# Fitting an antibody to acyl carrier protein 3

How does an antibody grip a surface where greasy side chains lie among charges and exposed backbone? Covering hydrocarbon is favorable, but each polar group that loses its water needs a new partner. That is our problem on acyl carrier protein 3 from Ralstonia nicotianae.

Here is the target: MSNPTVLDQIRHIIAQALDKPVETIHAEQSFRRDLGADSLDSVEIVMAIEDQFAVEFDEDSTAAVDTVQDLVTYIEAALASRGAQTA

And here is our starting antibody Fv: VH: EVQLVQSGAEVKKPGESLKISCQAFGYDLDKHLIEWIRQMPGQGLEWIGLIFLNLNAINYNENFKGQATLSADKSSSTAYLQWSSLKASDTAMYFCARSRPRLPGGTEFDYWGQGTMVTVSS VL: DVVMTQTPLSLPVTPGEPASISCTSGQSLLSSNGNNYLHWYLQKPGQSPKLLIYKASNRASGVPDRFSGSGSGTDFTLKISRVEAEDVGVYFCSQTLEDPPTFGQGTKLEIK

Predicted starting complex, target first:
């Protein structure tokens, strides 16, 4: 039994949205500076993440996201706010 | 179309165990939380707990820790609620419902199973 | 746990007349994002609850526009502008801002 890490799932979403090989997507990369995501790319990525992880973003939270790791941290914090424990 | 289908009604004796199923259709089970809620006869609704299969994350209402056990199986798209050592006071309608986590807190329960009536009597 | 209090608990209504249900929470349900995490459900006789209103004022898909929600913070209201026979059932408010999610006691709407 394995559940992909939050990072791995996000990397696949980003790769698909930006049409890039998944192996080129890394946690430390900035969406704008390193991955070249524009405003439409960002909306698509956020929507896909909301669908995948069952979370809902707000404007303040999305404005604070710069790197792939920032998204990972946000998703993990959303689950922790419900008291949920990962296996 | 999204649908949650629960297993049928059960009649139990005190001390027996319970296992209710909740099968998801029209979406991937691991993309939403399944939350469990029970309704005592003639009374309001009481939250039991949640499971998010994506990350194997589970949480329980403190009142039901040690009694309720949540699990899910992605291959059958089914979530389960188990209840050990039933008492007459556990007679209730048991529902599964779908939601999303979000900061802060959770979301509304947008789809509910049809309910499983569990009657515990001597 | 956040206590949710509904009034009235029983609401007999003449068909075609308006109805109003109040829900009060023990603490504010208004998030820093500007949304109130207060929801309304209808449980028709013999059925499971169904979502009517989410985040205080948004109608769920397929819900008639005679249903409306309002309020902020600790005080919320569900209104039915013109009650129909199909509206009979028990109405619950619920909060999801803090775990555990909690529900009001229910308001039973009946045709008199």
């Amino acid at each position: 039994m394995s559940n992909p890490t939050v990072l791995d799932q996000i990397r696949h979403i980003i790769a698909q949205a930006l049409d890039k090989p998944v192996e080129t997507i890394h946690a430390e990369q900035s969406f704008r500076r390193d991955l070249g995501a524009d405003s439409l790319d960002s909306v698509e990525i956020v929507m896909a993440i909301e669908d995948q992880f069952a979370v809902e973003f707000d404007e303040d939270s999305t404005a604070a996201v710069d790197t792939v790791q920032d998204l990972v941290t946000y998703i993990e914090a959303a689950l922790a706010s419900r008291g949920a424990q990962t296996a | 179309e999204v649908q949650l289908v629960q297993s049928g009604a059960e009649v139990k004796k005190p001390g027996e165990s319970l296992k209710i199923s909740c099968q998801a259709f029209g979406y991937d089970l691991d993309k939403h939380l399944i939350e469990w809620i029970r309704q005592m006869p003639g009374q309001g609704l009481e939250w039991i707990g949640l499971i998010f299969l994506n990350l194997n994350a589970i949480n329980y209402n403190e009142n039901f820790k040690g009694q309720a056990t949540l699990s899910a199986d992605k291959s059958s798209s089914t979530a389960y609620l188990q209840w050990s050592s039933l008492k007459a006071s556990d007679t209730a309608m048991y529902f599964c419902a779908r939601s999303r986590p979000r900061l802060p807190g959770g979301t509304e329960f947008d789809y509910w199973g049809q309910g499983t009536m569990v009657t515990v009597s001597s | 746990d956040v206590v949710m209090t509904q009034t009235p608990l029983s609401l007999p209504v003449t068909p075609g007349e308006p109805a109003s249900i109040s829900c009060t929470s023990g603490q504010s349900l208004l998030s820093s994002n500007g949304n109130n995490y207060l929801h309304w459900y209808l449980q028709k006789p013999g059925q499971s609850p169904k979502l009517l209103i989410y985040k205080a004022s948004n109608r769920a898909s397929g819900v008639p526009d005679r249903f409306s929600g309002s309020g902020s913070g600790t005080d919320f209201t569900l209104k039915i502008s013109r009650v129909e026979a199909e509206d009979v059932g028990v109405y619950f408010c619920s909060q999801t801002l803090e775990d555990p999610p909690t529900f009001g006691q229910g308001t039973k709407l009946e045709i008199k």

Every structure and binding outcome here is predicted, and none is measured. Numbering runs sequentially along each chain. Binder residues carry VH or VL, and unprefixed residues are the target's. Each variant builds on the best so far, the working design.

## VH K31L, I58N and R100T

We begin with a replacement in each VH binding loop. The starting design has no reliable placement, so the old contacts are unknown. For this trio, predicted binding is lower. The variant is equally hard to place, leaving no contacts to explain why.

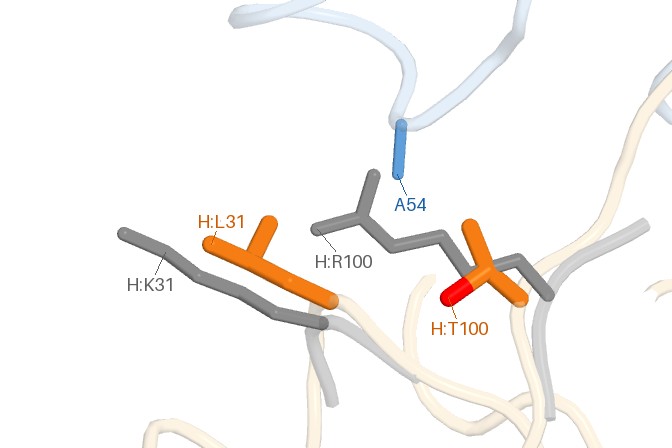
VH K31L and R100T overlaid near target A54, with old side chains gray, new ones orange and target residues blue. Dashes in these pictures mark polar contacts in a single prediction; the discussion ignores those that don't recur across predictions.

## VH L55F and R100W

Next, aromatic rings replace two residues with unknown partners in CDR-H2 and CDR-H3. If these replacements were made, binding would probably be compromised. Again, no dependable complex emerges to interpret.

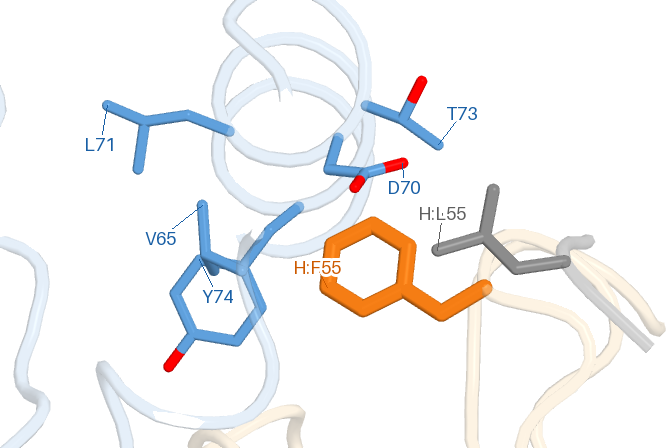
VH L55F overlaid near target V65, L71 and Y74.

## VH P101L and L103K

Both positions lie in CDR-H3, still without assignable contacts. This pair in the binder: likely a far better binder than the working design.

A defined interface appears. VH L101 makes backbone-to-backbone hydrogen bonds with A54 and E56 and nestles against V55, A78 and L79. VH K103 lies along Y74, A77 and A78. Proline lacks a backbone NH, so replacing it plausibly enables the pairing, though this variant cannot apportion credit. We carry both forward.

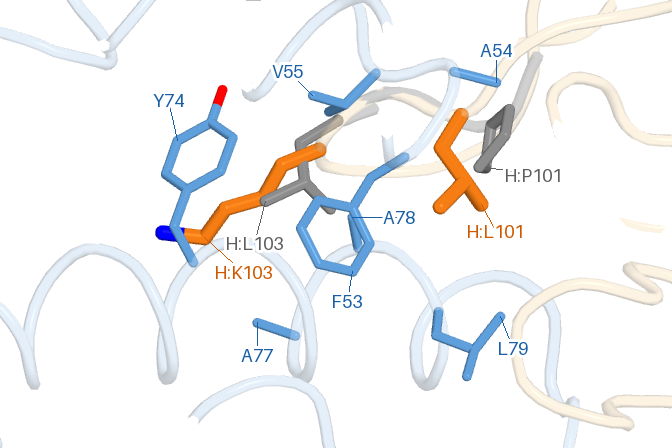
VH P101L and L103K beside target A54, V55, Y74, A78 and L79.

## VH N56D and G106S, VL N35K

VH N56 pairs its backbone with that of A87, VH G106 grazes R82, and VL N35 has no lasting partner. The triple mutant should bind more avidly than the working design.

VH D56 now rests against A87, VH S106 meets R82 more fully, and VL K35 remains unengaged. Closer packing or attraction to an acidic target may contribute. All three join the working design.

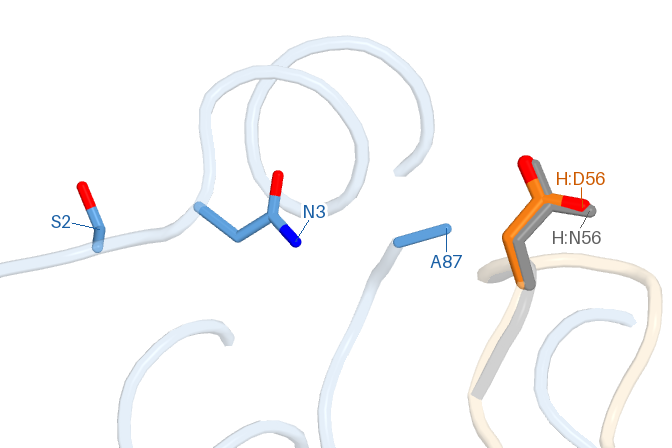
VH N56D near target S2, N3 and A87.

## VH H32V, L101V and S106Q

VH H32 brushes A54, VH L101 covers V55, A78 and L79, and VH S106 leans on R82. The predicted effect on target engagement is a large reduction.

VH V101 keeps the backbone pairing but packs only against A78, while VH Q106 lets go of R82. Valine may be too short to span the patch.

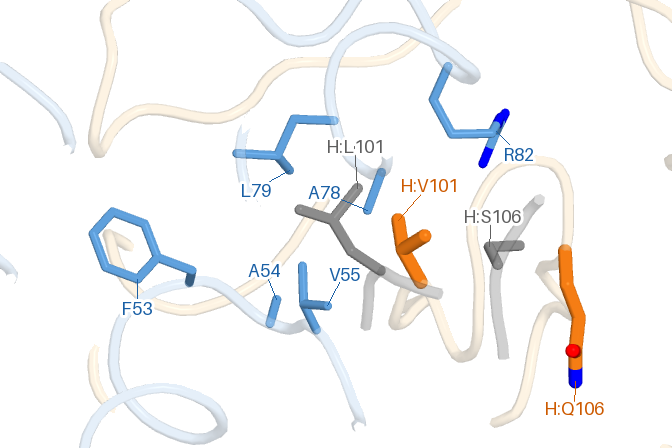
VH L101V and S106Q with target V55, A78, L79 and R82.

## VH L50I, N54S and L101I

VH L50 supports R82, VH N54 hydrogen-bonds to Q9 and the Q52 backbone, and VH L101 occupies its hydrophobic patch. For these replacements, computed binding is much lower.

VH I101 retains leucine's partners and adds R82, but VH I50 only skims R82. VH S54 touches F53 and gives up the hydrogen bonds, perhaps because serine cannot reach as far.

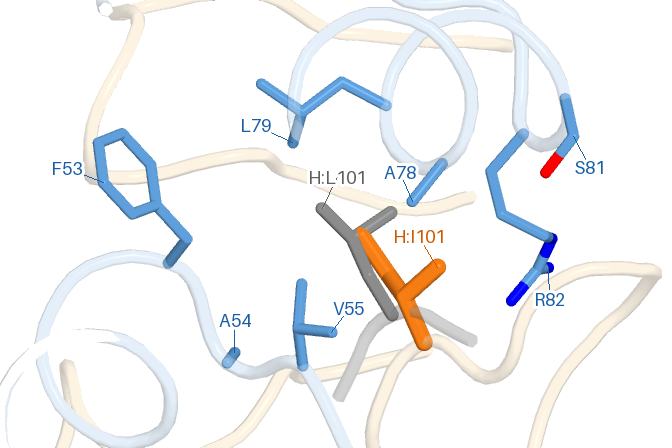
VH L101I among target V55, A78, L79 and R82.

## VH L33F and I58A

VH L33 lightly touches A54 and R82, as VH I58 does G83 and A84. Were these replacements made, binding would probably be severely compromised. The complex is no longer reliably placed. A ring may crowd the interface, or alanine may leave CDR-H2 undersupported.

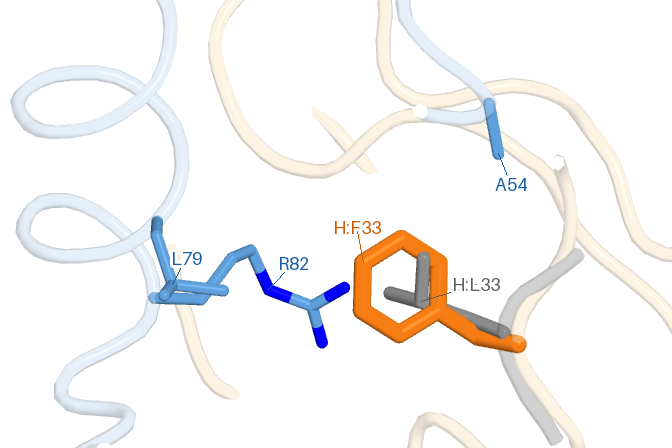
VH L33F overlaid near target A54, L79 and R82.

## VH G105T and S106D, VL D99S

The VH G105 backbone hydrogen-bonds to S81, VH S106 contacts R82, and VL D99 forms a salt bridge with that arginine. These changes in the binder: likely a far poorer binder than the working design.

The hydrogen bond and salt bridge disappear, and VH D106 sits near E56. Repulsion between those acids probably compounds the losses.

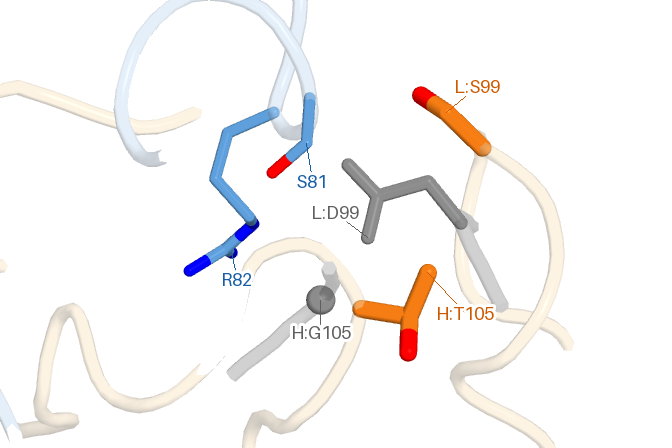
VH G105T and VL D99S beside target S81 and R82.

## VH L55I and R100E, VL D99S

VH L55 nests among V6, F53, L79 and T86. VH R100 touches A54 and hydrogen-bonds to the V55 backbone, while VL D99 pairs with R82. This mutant should bind far less avidly.

No trustworthy arrangement remains. Altered branching, a new negative charge facing an acidic target and a missing salt bridge could each contribute.

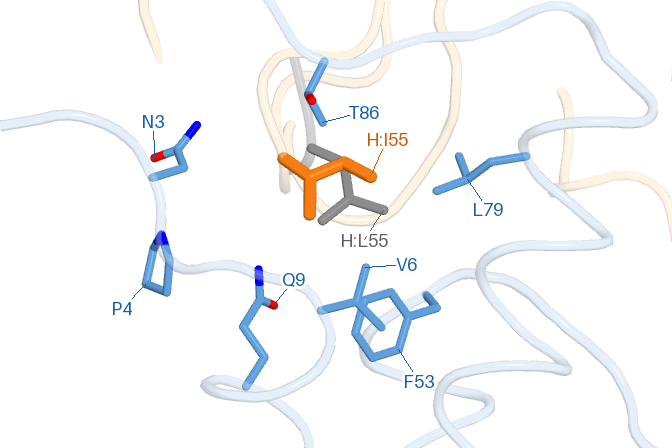
VH L55I with target V6, F53, L79 and T86.

## VH T107D, VL D99S

VH T107 rests on E56, and VL D99, in CDR-L3, offsets the charge of R82. Modelled target engagement is reduced relative to the working design.

VL S99 still touches R82 but offers no charge, and VH D107 confronts E56 with another acid. A new salt bridge from VH R102 to E56 apparently cannot compensate.

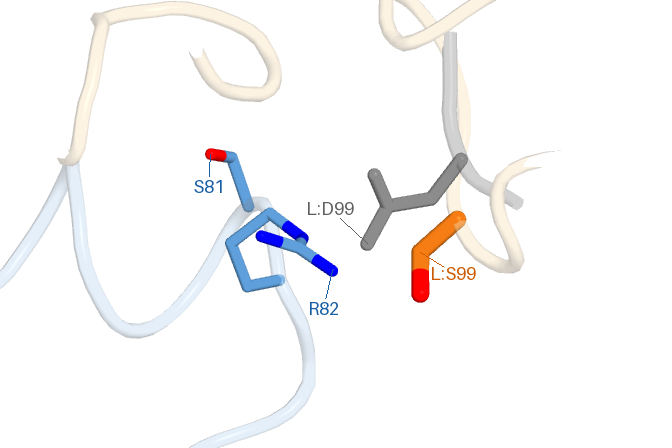
VL D99S beside target S81 and R82.

## VH F52S, A57R and N59P

In CDR-H2, VH F52 covers F53 and A54, and VH A57 meets L79. VH N59 hydrogen-bonds to the R82 backbone and lies against G83 and A84. For this set, predicted binding is sharply lower.

The placement becomes uncertain. Removing a ring, putting a bulky charge beside leucine and restricting the loop with proline are all plausible causes.

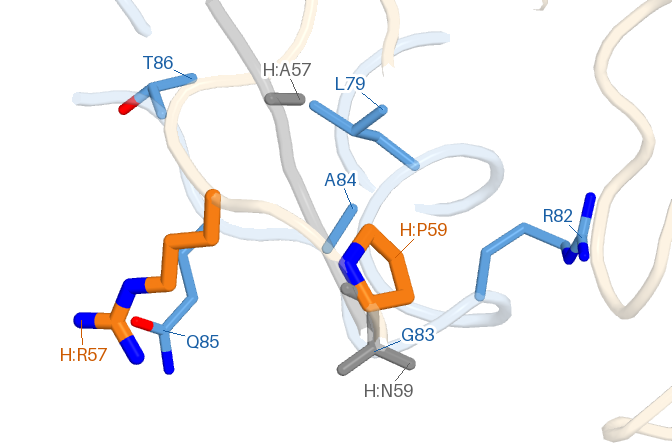
VH N59P and A57R overlaid near target L79, R82, G83 and A84.

## VH D30G and L55Y

VH D30 just reaches Q52, while VH L55 sits in the hydrophobic cluster around F53. With these replacements, binding would probably suffer greatly. There is no dependable complex to inspect, but tyrosine may be too bulky and polar for that cluster.

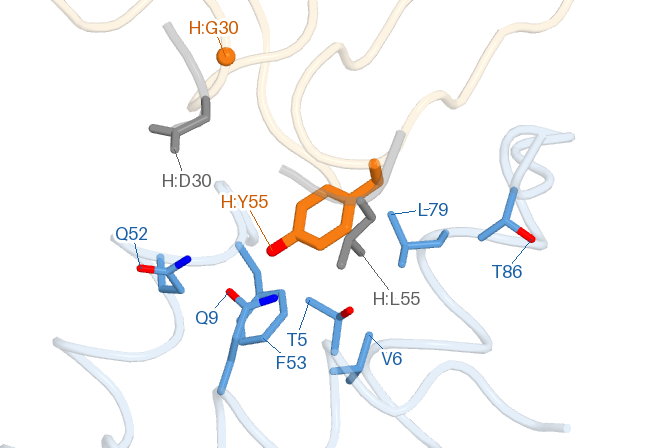
VH L55Y and D30G with target V6, Q52, F53 and L79.

## VH E35D, L55Q and N59Q

VH E35 forms a salt bridge with R82, VH L55 fills its cluster, and VH N59 holds the R82 backbone. This combination in the binder: likely a much poorer binder.

The salt bridge and backbone bond survive. VH Q55 keeps F53 and L79 but loses V6 and T86, and it hydrogen-bonds to Q9 while VH N54 stops doing so. It seems to sacrifice packing merely to take over a neighbor's job.

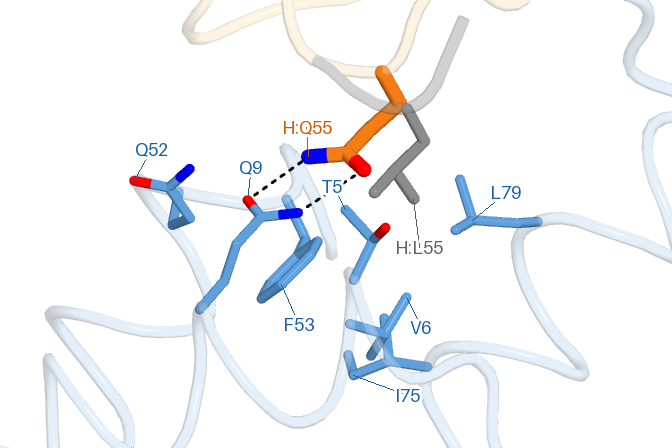
VH L55Q near target V6, Q9, F53 and L79.

## VH L55G and R102K

VH L55 contacts V6, F53, L79 and T86, whereas VH R102 only brushes E56, A78 and S81. The double mutant should bind much less avidly. It has no settled placement, plausibly because glycine leaves the cluster uncovered and loosens the loop.

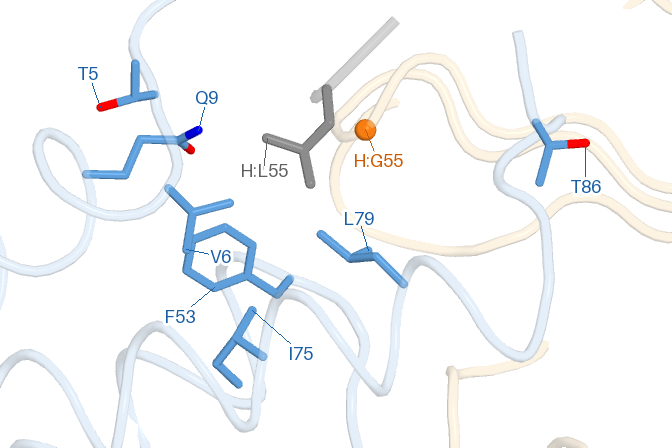
VH L55G with target V6, F53, L79 and T86.

## VH K103L, VL S32H

VH K103, lying along Y74, A77 and A78, reverts to leucine, and histidine replaces VL S32, which grazes D60. Predicted target engagement is comparable to that of the working design.

VH L103 keeps the same partners, and VL H32 has no stable one. This suggests that the lysine's charge is dispensable and that VH P101L drove the earlier gain. We keep the working design.

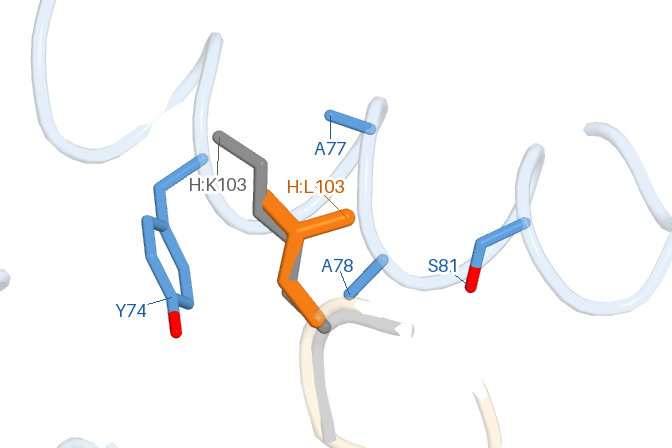
VH K103L against target Y74, A77 and A78.

## VH T107V, VL K55T

Both old residues meet E56, VH T107 by packing and VL K55, in CDR-L2, by a salt bridge. For this pair, expected binding is lower.

VL T55 disengages, VH V107 contacts R82 instead, and VH K103 leaves its helical patch. VH R102 picks up a bridge to E56, seemingly too little to offset those losses.

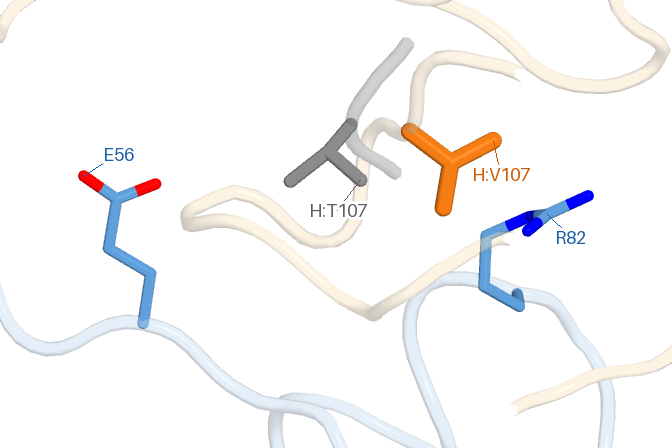
VH T107V with target E56 and R82.

## VH F52M and L55F

VH F52 lies against F53 and A54, and VH L55 shares F53 with it. If both were replaced this way, binding would probably be badly compromised.

VH M52 only skims L79. VH F55 retains V6, F53 and L79 but loses T86. Both remain hydrophobic, so shape appears to matter too.

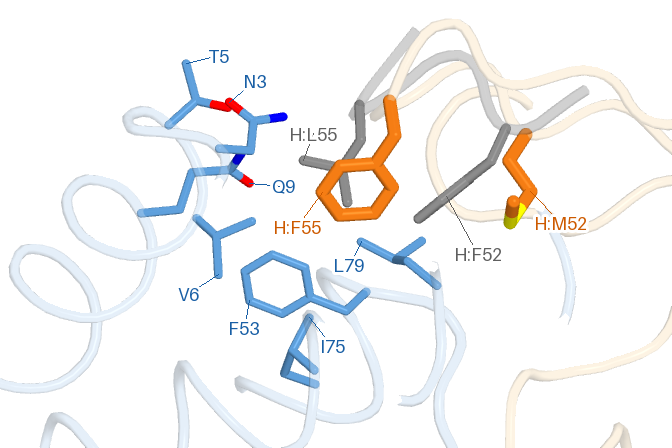
VH L55F and F52M near target V6, F53 and L79.

## VH I58L, VL P101T

VH I58 makes glancing contact with G83 and A84, and VL P101 with R82. This mutant should bind less avidly than the working design. Those light contacts persist, so they do not explain the decline.

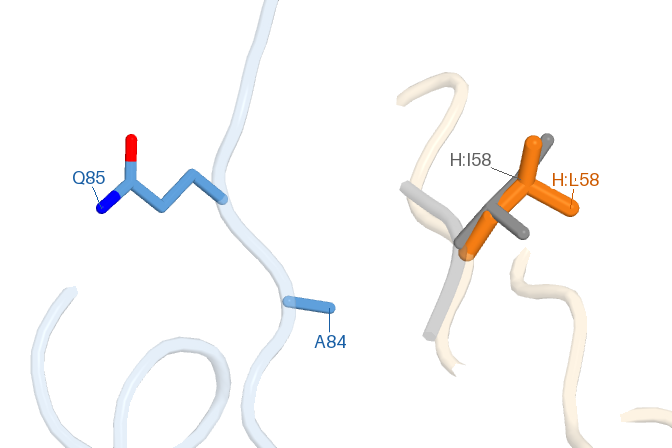
VH I58L beside target A84 and Q85.

## What this target asks of a binder

The best design overall carries VH N56D, P101L, L103K and G106S with VL N35K, and is predicted to bind far better than the start.

Its sequence is: VH: EVQLVQSGAEVKKPGESLKISCQAFGYDLDKHLIEWIRQMPGQGLEWIGLIFLNLDAINYNENFKGQATLSADKSSSTAYLQWSSLKASDTAMYFCARSRLRKPGSTEFDYWGQGTMVTVSS VL: DVVMTQTPLSLPVTPGEPASISCTSGQSLLSSNGKNYLHWYLQKPGQSPKLLIYKASNRASGVPDRFSGSGSGTDFTLKISRVEAEDVGVYFCSQTLEDPPTFGQGTKLEIK

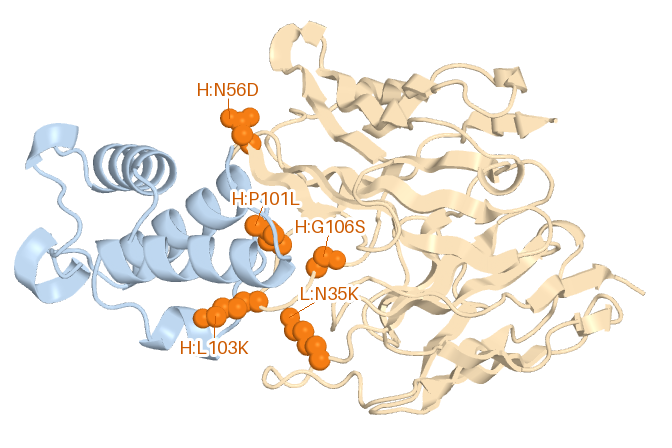
The final complex, with the target pale blue, the binder pale orange and side chains changed from the start as orange spheres.

The predictions favor two leucine anchors: VH L101 over V55, A78 and L79, with its backbone paired to A54 and E56, and VH L55 among V6, F53, L79 and T86. Nearby, they favor an aromatic ring at VH 52 and hydrogen-bonding asparagines at VH 54 and VH 59. VH 103 appears to accept lysine or leucine.

They also favor matched charges: VH E35 and VL D99 around R82, VL K55 against E56, and VH K31 against D51. Small residues suit VH 105 and VH 106, beside S81 and R82.

Because the replacements come in groups, these individual preferences remain inferences. Taken together, the predictions favor avoiding proline at VH 101, acids at VH 106 or VH 107, removal of the salt bridges, and changes to the size or branching of either leucine anchor.